# Reading a minibinder interface on a DUF86 protein

Our starting design is a 65-residue minibinder that rests two helices against its target, a DUF86 domain-containing protein from an unclassified Microbacterium. Every structure here is computed, and every effect on binding is a prediction rather than a measurement.

Target sequence: MTRAPRDRLLDMLASCDAIADHINRDDTDEGILFDALRMRLLEIGEAAKDLPTGLTDTEPEIPWSMIIRTRDRLAHHYFDTTHAIVFEAAHHEVPVLAQAVHRMLAVLDEA

Starting binder sequence: MKISPEAYQAIEDFLESDPDDEDAFEALSENIDEVEYLAKRTKSYYAFAAKLVLQEYERRKRRRQ

Computed backbone of the complex, before any changes:
């Protein structure tokens, strides 16, 4: 039995919010920032794992399988990922995902 | 530019591939223009995944030369 979908969405939002906080701080070493952002991306992929298709189908523009697969590459296989790719994801792709997760929570709350 | 299902599948397969997986490398090569478009033109996780894949693809291509 997996965790409840609402709890998974809330975990995803918490990680998205942490990413936003991390990138708005200018006093963090770049290596530490990269590691923190990488960890939050890992958490997002883990929380997205096993979300029910009825819920993910409400946001078909979000590549759910790729979110999970990039988590695997960040955790278990060392792609030689530049810091720039992770930083751009934090600034650009994560906010789009966060907006989608907010909509999915609203769907659950109104059901 | 509309991105084909084949291009999306090539990215997913490449993320799962080992460096010596010739089928994944060839599939990505056949779809490279669409993958580059995704990396530059979208703000979804497709762009993130495409960038990760392109960086590794260039490394594997150089090793094959």
């Amino acid at each position: 039995m997996t965790r409840a979908p609402r709890d998974r969405l809330l975990d995803m939002l918490a990680s998205c919010d942490a990413i936003a906080d991390h990138i708005n701080r200018d006093d963090t070493d770049e290596g530490i920032l990269f590691d923190a952002l990488r960890m939050r991306l890992l958490e997002i992929g883990e929380a997205a794992k096993d979300l029910p298709t009825g819920l993910t189908d409400t946001e078909p523009e979000i590549p759910w399988s790729m979110i999970i697969r990039t988590r695997d590459r960040l955790a278990h296989h060392y792609f030689d990922t530049t810091h720039a790719i992770v930083f751009e994801a934090a600034h650009h792709e994560v906010p789009v995902l966060a907006q989608a997760v907010h909509r999915m929570l609203a769907v659950l709350d109104e059901a | 530019m509309k991105i084909s299902p084949e291009a999306y599948q090539a990215i997913e397969d490449f993320l799962e591939s080992d460096p010596d997986d010739e089928d994944a490398f060839e599939a990505l090569s056949e779809n490279i223009d669409e993958v580059e478009y995704l990396a530059k033109r979208t703000k979804s996780y497709y762009a993130f995944a495409a960038k990760l894949v392109l960086q590794e693809y260039e490394r594997r291509k150089r090793r094959r030369q």

The binder's helix 1 lies along target Ser65, Met66 and Arg69. Its helix 3 crosses a largely nonpolar patch that includes target Pro63, Ile67, Ile85 and Ala89, bordered by acidic Glu88 and Glu93. Each candidate carries substitutions in the binder and is compared with the reference, the best design so far.

## 1. Lys51→Trp

Binder Lys51, in helix 3, lies against target Ile85 and forms salt bridges with Glu88 and Glu93. What happens when a large aromatic ring takes its place?

Predicted affinity falls, and the candidate has no reliable pose. Tryptophan cannot pair with the two carboxylates, which probably costs more than its nonpolar surface offers.

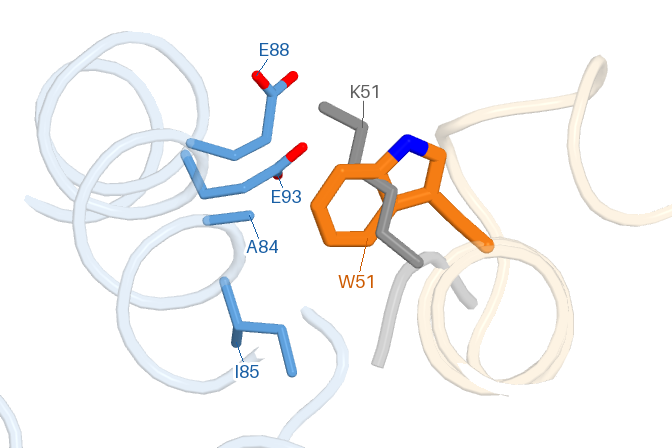
Lys51→Trp beside target Ile85, Glu88 and Glu93, with the old side chain gray, the new one orange and target residues blue. Dashes in these pictures mark polar contacts in a single prediction; a bond that most other predictions lack is treated as absent in the text.

## 2. Glu16→Ala and Tyr45→Glu

Binder Glu16, in helix 1, forms a salt bridge with target Arg69, while Tyr45, in helix 3, covers target Pro63, Ile67 and Leu97. How does the design take both substitutions together?

It is predicted to bind worse, and its placement becomes uncertain. A carboxylate on a nonpolar patch near target Glu93 is a plausible cause, but the pair cannot be separated here.

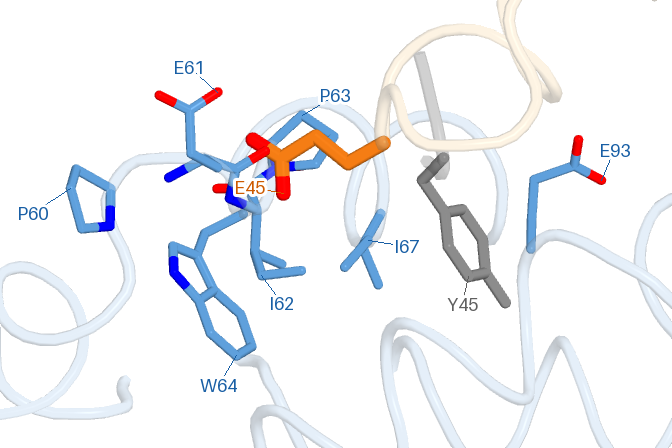
Tyr45→Glu laid onto the earlier pose, near target Pro63, Ile67 and Glu93.

## 3. Ser44→Thr

Binder Ser44, in the loop before helix 3, only grazes target Glu93. Does an extra methyl group matter here?

Computed binding goes up, and this becomes the reference. Thr44 itself remains marginal, but binder Phe14 now meets target Phe79, Thr42 meets target His92, and the Lys43 backbone hydrogen-bonds to target Glu93. The branched side chain may settle the loop, so the benefit looks indirect.

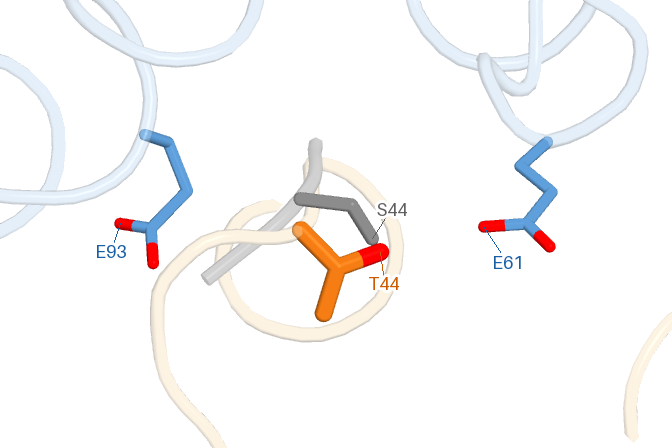
Ser44→Thr with target Glu61 and Glu93.

## 4. Phe14→Met

Binder Phe14, in helix 1, now rests on target Phe79. What comes of exchanging its ring for a flexible chain?

The result is a predicted gain, and Met14 is carried forward. It merely brushes target Arg73, the Phe79 contact disappears, and binder Pro19 leaves target Tyr78. These contacts do not explain the improvement.

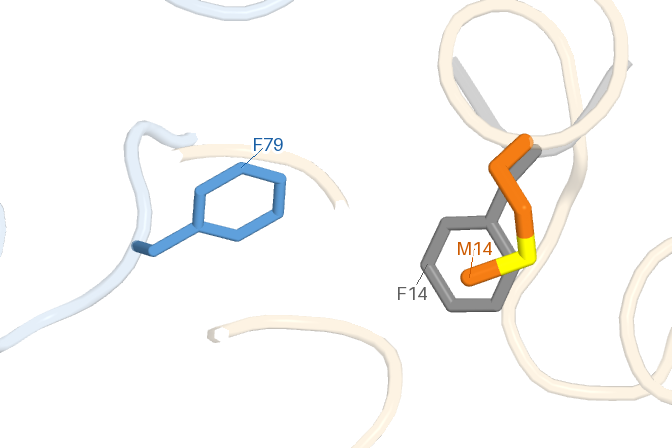
Phe14→Met with target Phe79.

## 5. Leu15→Lys

Binder Leu15, in helix 1, leans on target Arg69. How does lysine fare in that spot?

Predicted affinity falls sharply, with no dependable pose. Leucine can lie along the hydrocarbon part of an arginine, whereas lysine brings a positive charge toward target Arg69 and Arg73, which likely repel it.

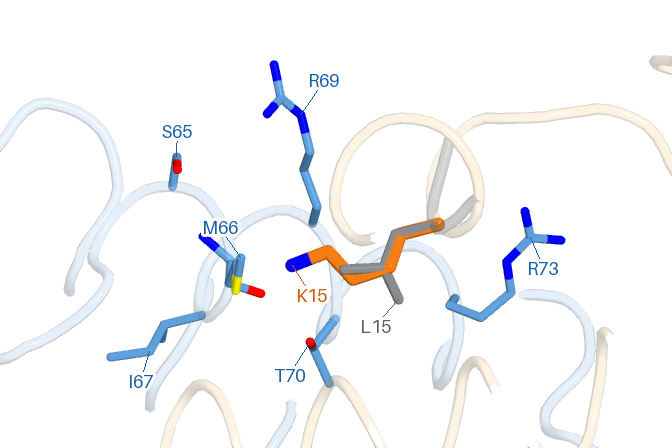
Lys from Leu15→Lys laid onto the earlier pose, among target Met66, Arg69, Thr70 and Arg73.

## 6. Tyr45→Leu

In the reference, binder Tyr45 covers target Pro63 and Ile67. Can an aliphatic side chain do the same job?

The predicted loss is large. Leu45 keeps target Pro63 but trades Ile67 for Ile62, Glu93 and Val96. The binder's Lys43 backbone loses its hydrogen bond to target Glu93, and the Phe48 backbone gains one. Leucine may be too short to fill the site, making this end of the helix sit differently.

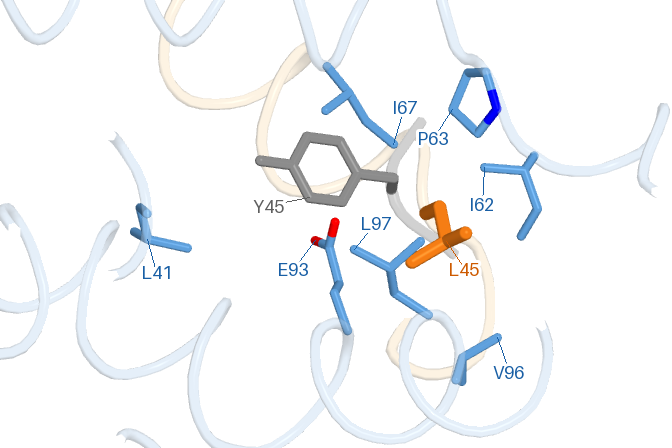
Tyr45→Leu with target Ile62, Pro63, Ile67, Glu93 and Val96.

## 7. Thr44→Ile

Binder Thr44 makes only glancing contact with target Glu93. What if it keeps its branching but swaps the hydroxyl for more hydrocarbon?

Computed binding goes down steeply. Ile44 reaches target Ile62, Pro63 and Val96, yet binder Thr42 and Lys43 lose their contacts, and the backbones of Tyr45 and Phe48 now bond to target Glu93. Serine and threonine can both cap a helix with their hydroxyl, so losing such a cap may disturb the start of helix 3.

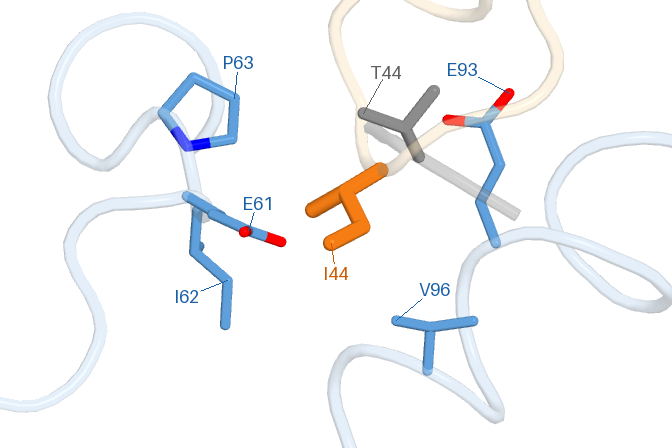
Thr44→Ile with target Ile62, Pro63, Glu93 and Val96.

## 8. Ser17→Lys

Binder Ser17, just past helix 1, hydrogen-bonds through its backbone to target Arg73. Does the side chain's identity count?

Predicted affinity is essentially unchanged, so serine stays. Lys17 keeps the bond, as one might expect of a main-chain interaction. Binder Arg60 also moves away from target Arg73, with no net benefit.

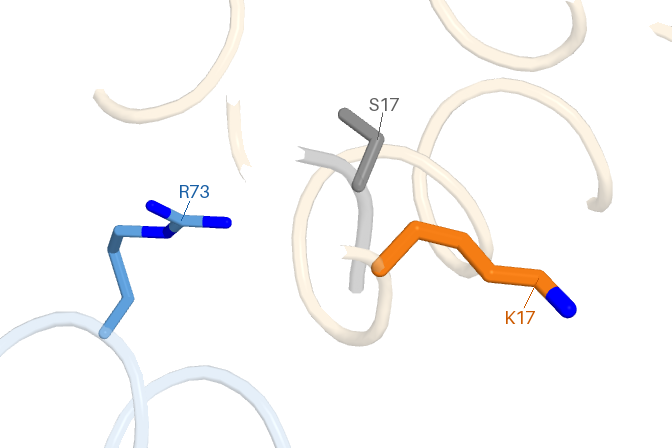
Ser17→Lys with target Arg73.

## 9. Thr42→Ser and Arg63→Lys

Binder Thr42, in the loop, touches target His92, while binder Arg63, late in helix 3, has no lasting partner. What do two conservative substitutions do?

Computed binding holds about level, and neither is kept. Ser42 just skims target Glu93, and Lys63 stays free. Binder Lys43 loses its contacts while Ala47 and Phe48 settle against target Glu93, so the small shifts may cancel.

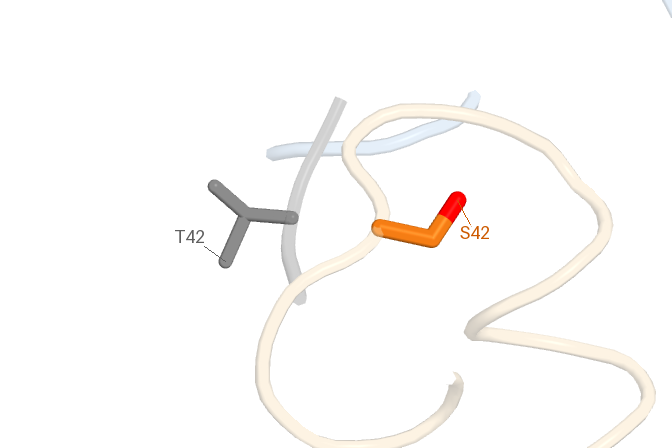
Thr42→Ser with the old binder laid onto the new pose and no target residue close enough to draw.

## 10. Arg60→Lys

Binder Arg60, in helix 3, sits near the like charge of target Arg73. Does a different basic residue change anything?

The candidate is predicted to bind about as well, and the reference stands. Lys60 makes no regular contact with the target, and binder Tyr45 picks up target Glu93. Any repulsion at this edge is probably weak.

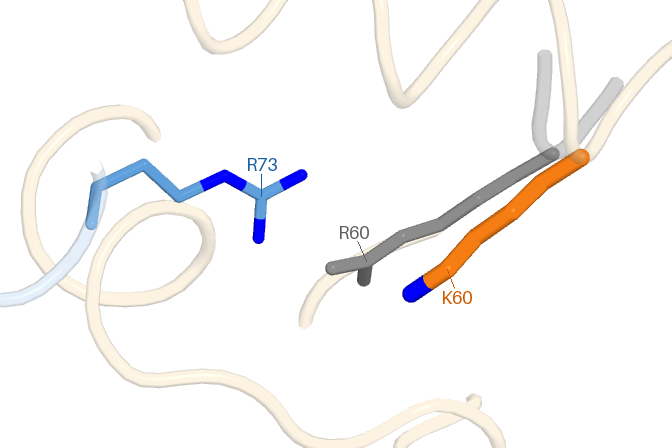
Arg60→Lys with target Arg73.

## 11. Phe48→Tyr

Binder Phe48, in helix 3, nestles among target Leu41, Thr70, Ile85 and Ala89. What does a hydroxyl on its ring do?

It is expected to hurt. Tyr48 keeps the other partners but loses target Leu41, and binder Glu12 no longer lies against target Arg69. The pocket's nonpolar floor probably has little room, and no good partner, for a hydroxyl.

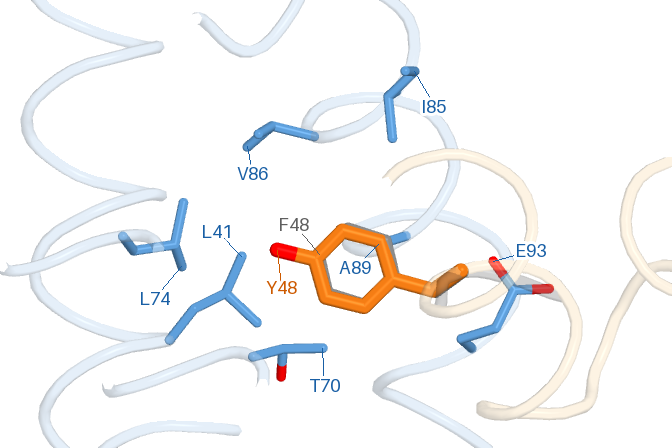
Phe48→Tyr among target Leu41, Thr70, Ile85 and Ala89.

## 12. Gln55→Ile

Binder Gln55, further along helix 3, lies on target Thr81 and Ile85. How does a branched, nonpolar residue compare?

Predicted affinity falls. Ile55 retains target Ile85 but meets Thr82 instead of Thr81, and binder Glu12 again loses its packing against target Arg69. This partly polar rim may suit a flexible amide better.

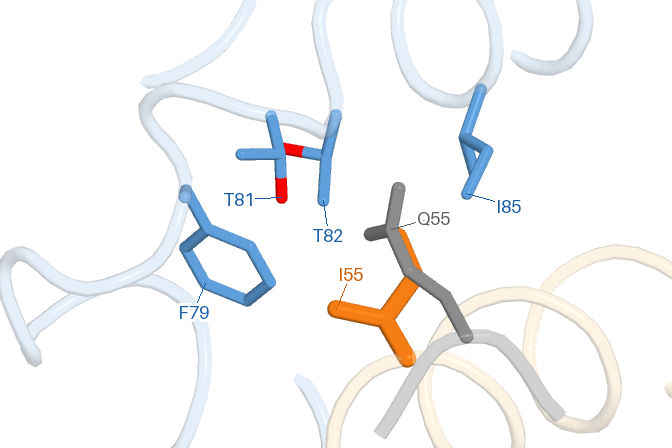
Gln55→Ile with target Thr81, Thr82 and Ile85.

## 13. Glu16→Phe

Binder Glu16 both lies against target Arg69 and pairs with its charge. Aromatic rings can stack on arginine, so how does phenylalanine fare?

It is predicted to bind far worse, and no trustworthy pose emerges. The salt bridge is necessarily gone, but the ring's bulk beside target Arg69 may be the larger problem.

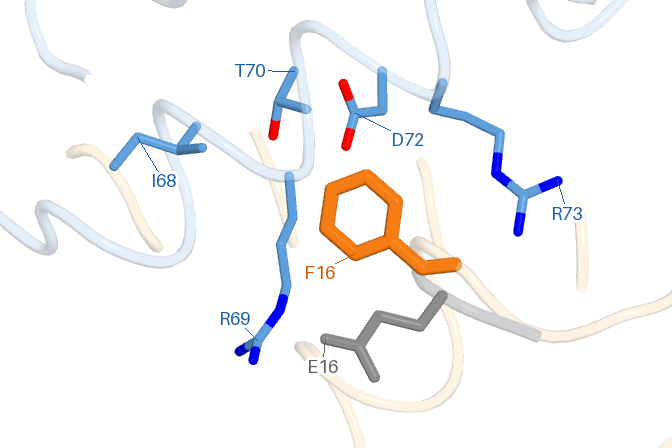
Glu16→Phe laid onto the earlier pose, near target Arg69, Asp72 and Arg73.

## 14. Tyr45→His

Binder Tyr45 still covers target Pro63 and Ile67. What about a smaller, more polar ring?

This brings a heavy predicted loss and leaves the pose in doubt. Taken with glutamate and leucine, it suggests that the site needs tyrosine's reach and broad face, beyond simply being aromatic or nonpolar.

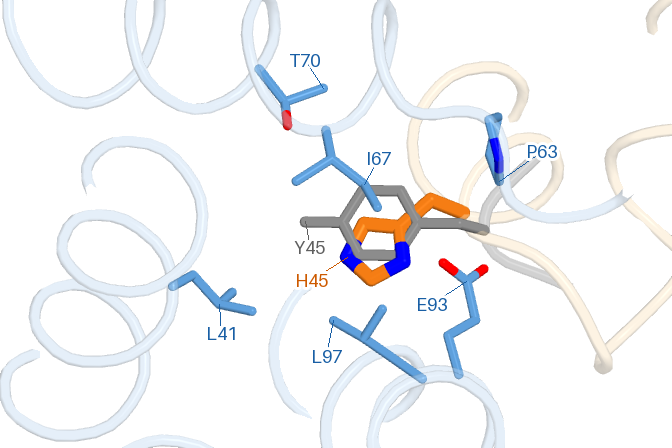
Tyr45→His with target Pro63, Ile67, Glu93 and Leu97.

## 15. Leu52→Lys

Binder Leu52, in the middle of helix 3, sits against target Phe79 and Ile85. What follows from putting a charge there?

Computed binding goes down a long way, and the binder finds no convincing placement. Burying an amine between these hydrophobic side chains would strip it of water without offering a countercharge, the likely source of the penalty.

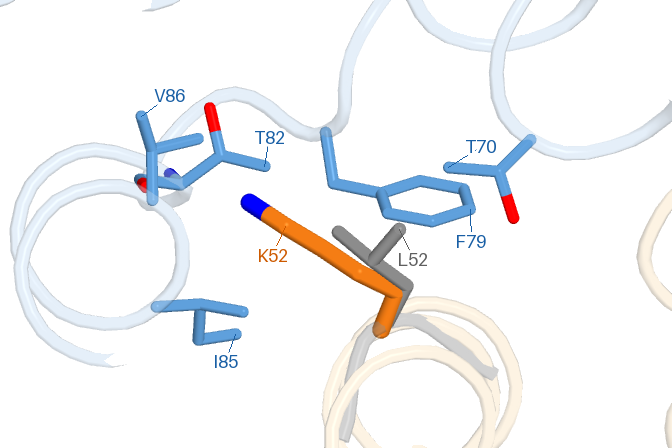
Leu52→Lys laid onto the earlier pose, near target Thr70, Phe79 and Ile85.

## 16. Ala49→Pro

Binder Ala49, early in helix 3, touches target Met66. How does the helix respond to proline?

Predicted affinity rises, giving a new reference. Pro49 keeps target Met66, and binder Tyr45 extends to target Glu93 and Leu97. Meanwhile binder Lys43 loses its contacts, and Glu16 comes near the like charge of target Asp72. Proline often disrupts helices, but this near the start it may tilt the first turn into a better fit.

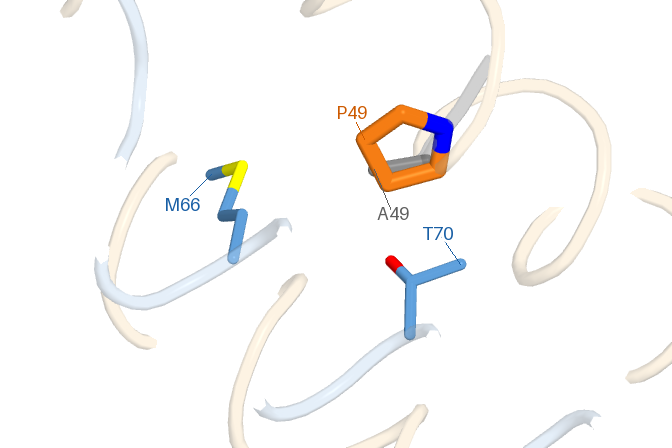
Ala49→Pro with target Met66 and Thr70.

## 17. Tyr45→Leu alongside Pro49

Binder Tyr45 now spans target Pro63, Ile67, Glu93 and Leu97. Does leucine behave differently in this setting?

Again it is a predicted loss, though less severe than before. Leu45 holds the other partners but once more exchanges target Ile67 for Ile62, and the binder's Phe48 backbone bonds to target Glu93. The repetition suggests that reaching Ile67 is part of tyrosine's value.

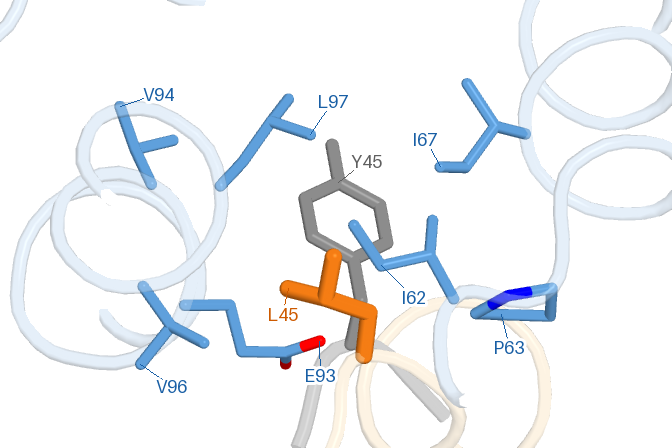
Tyr45→Leu with target Ile62, Pro63, Ile67, Glu93 and Leu97.

## 18. Glu16→Ala and Tyr46→Lys

Binder Glu16 pairs with target Arg69 but also sits near Asp72. Binder Tyr46, in helix 3, lies on target Pro63 and Met66. What is the effect of replacing both?

Together they are expected to help, and both are kept. Ala16 still touches target Arg69, shedding the salt bridge and the clash of charges with Asp72. Lys46 keeps target Pro63, gives up Met66 and forms a salt bridge with Glu61. Either substitution could be responsible. Since Ala16 is acceptable here, the loss in candidate 2 more plausibly came from Glu45.

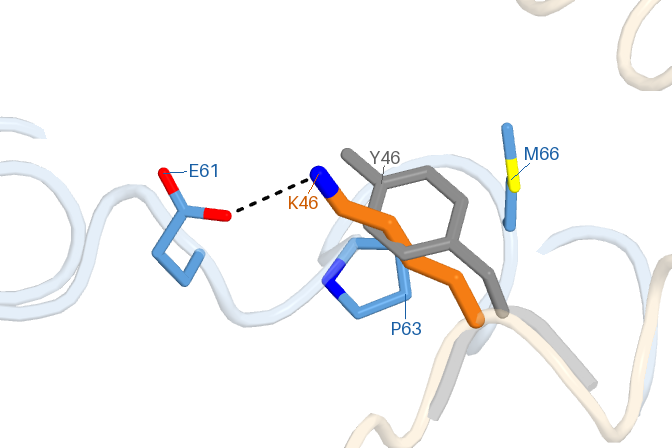
Tyr46→Lys with target Glu61, Pro63 and Met66.

## The resulting design

Candidate 18 is the best overall, carrying Phe14→Met, Glu16→Ala, Ser44→Thr, Tyr46→Lys and Ala49→Pro. It is predicted to bind far better than the starting design, with a confidently modelled interface.

Final binder sequence: MKISPEAYQAIEDMLASDPDDEDAFEALSENIDEVEYLAKRTKTYKAFPAKLVLQEYERRKRRRQ

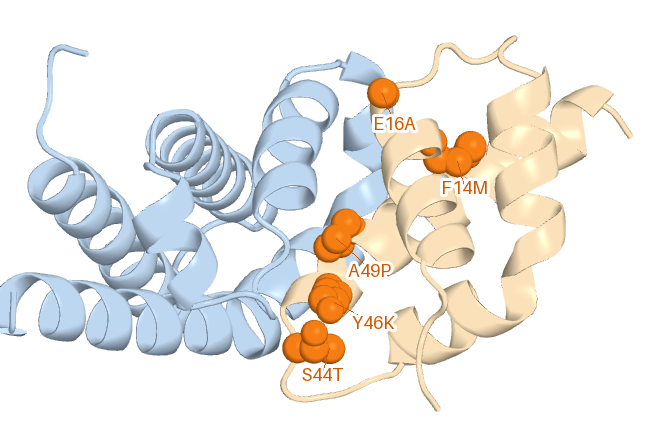
The final complex, with the target pale blue, the binder pale orange and the side chains that differ from the start as orange spheres.

## What this target wants

The predictions favor a hydrophobic core on the binder's helix 3: Tyr45 reaching target Pro63 and Ile67, Phe48 in the pocket by target Leu41 and Ala89, and Leu52 against target Phe79 and Ile85. Around it, they favor Lys51 facing target Glu88 and Glu93, flexible Gln55 at the rim, Thr44 ahead of the helix and Pro49 against target Met66.

On helix 1, they favor nonpolar Leu15 beside target Arg69, and methionine over phenylalanine at 14. Small Ala16 is favored in combination with Lys46, which pairs with target Glu61. Binder Tyr8, Ile11 and Glu12 also line target Met66, with Glu12 bridging to Arg69, but were never varied. Binder positions 17, 42, 60 and 63 appear tolerant of the substitutions tried.

The predictions disfavor lysine at binder positions 15 and 52, smaller residues at 45, a hydroxyl at 48, and bulky nonpolar replacements at 16, 44, 51 and 55.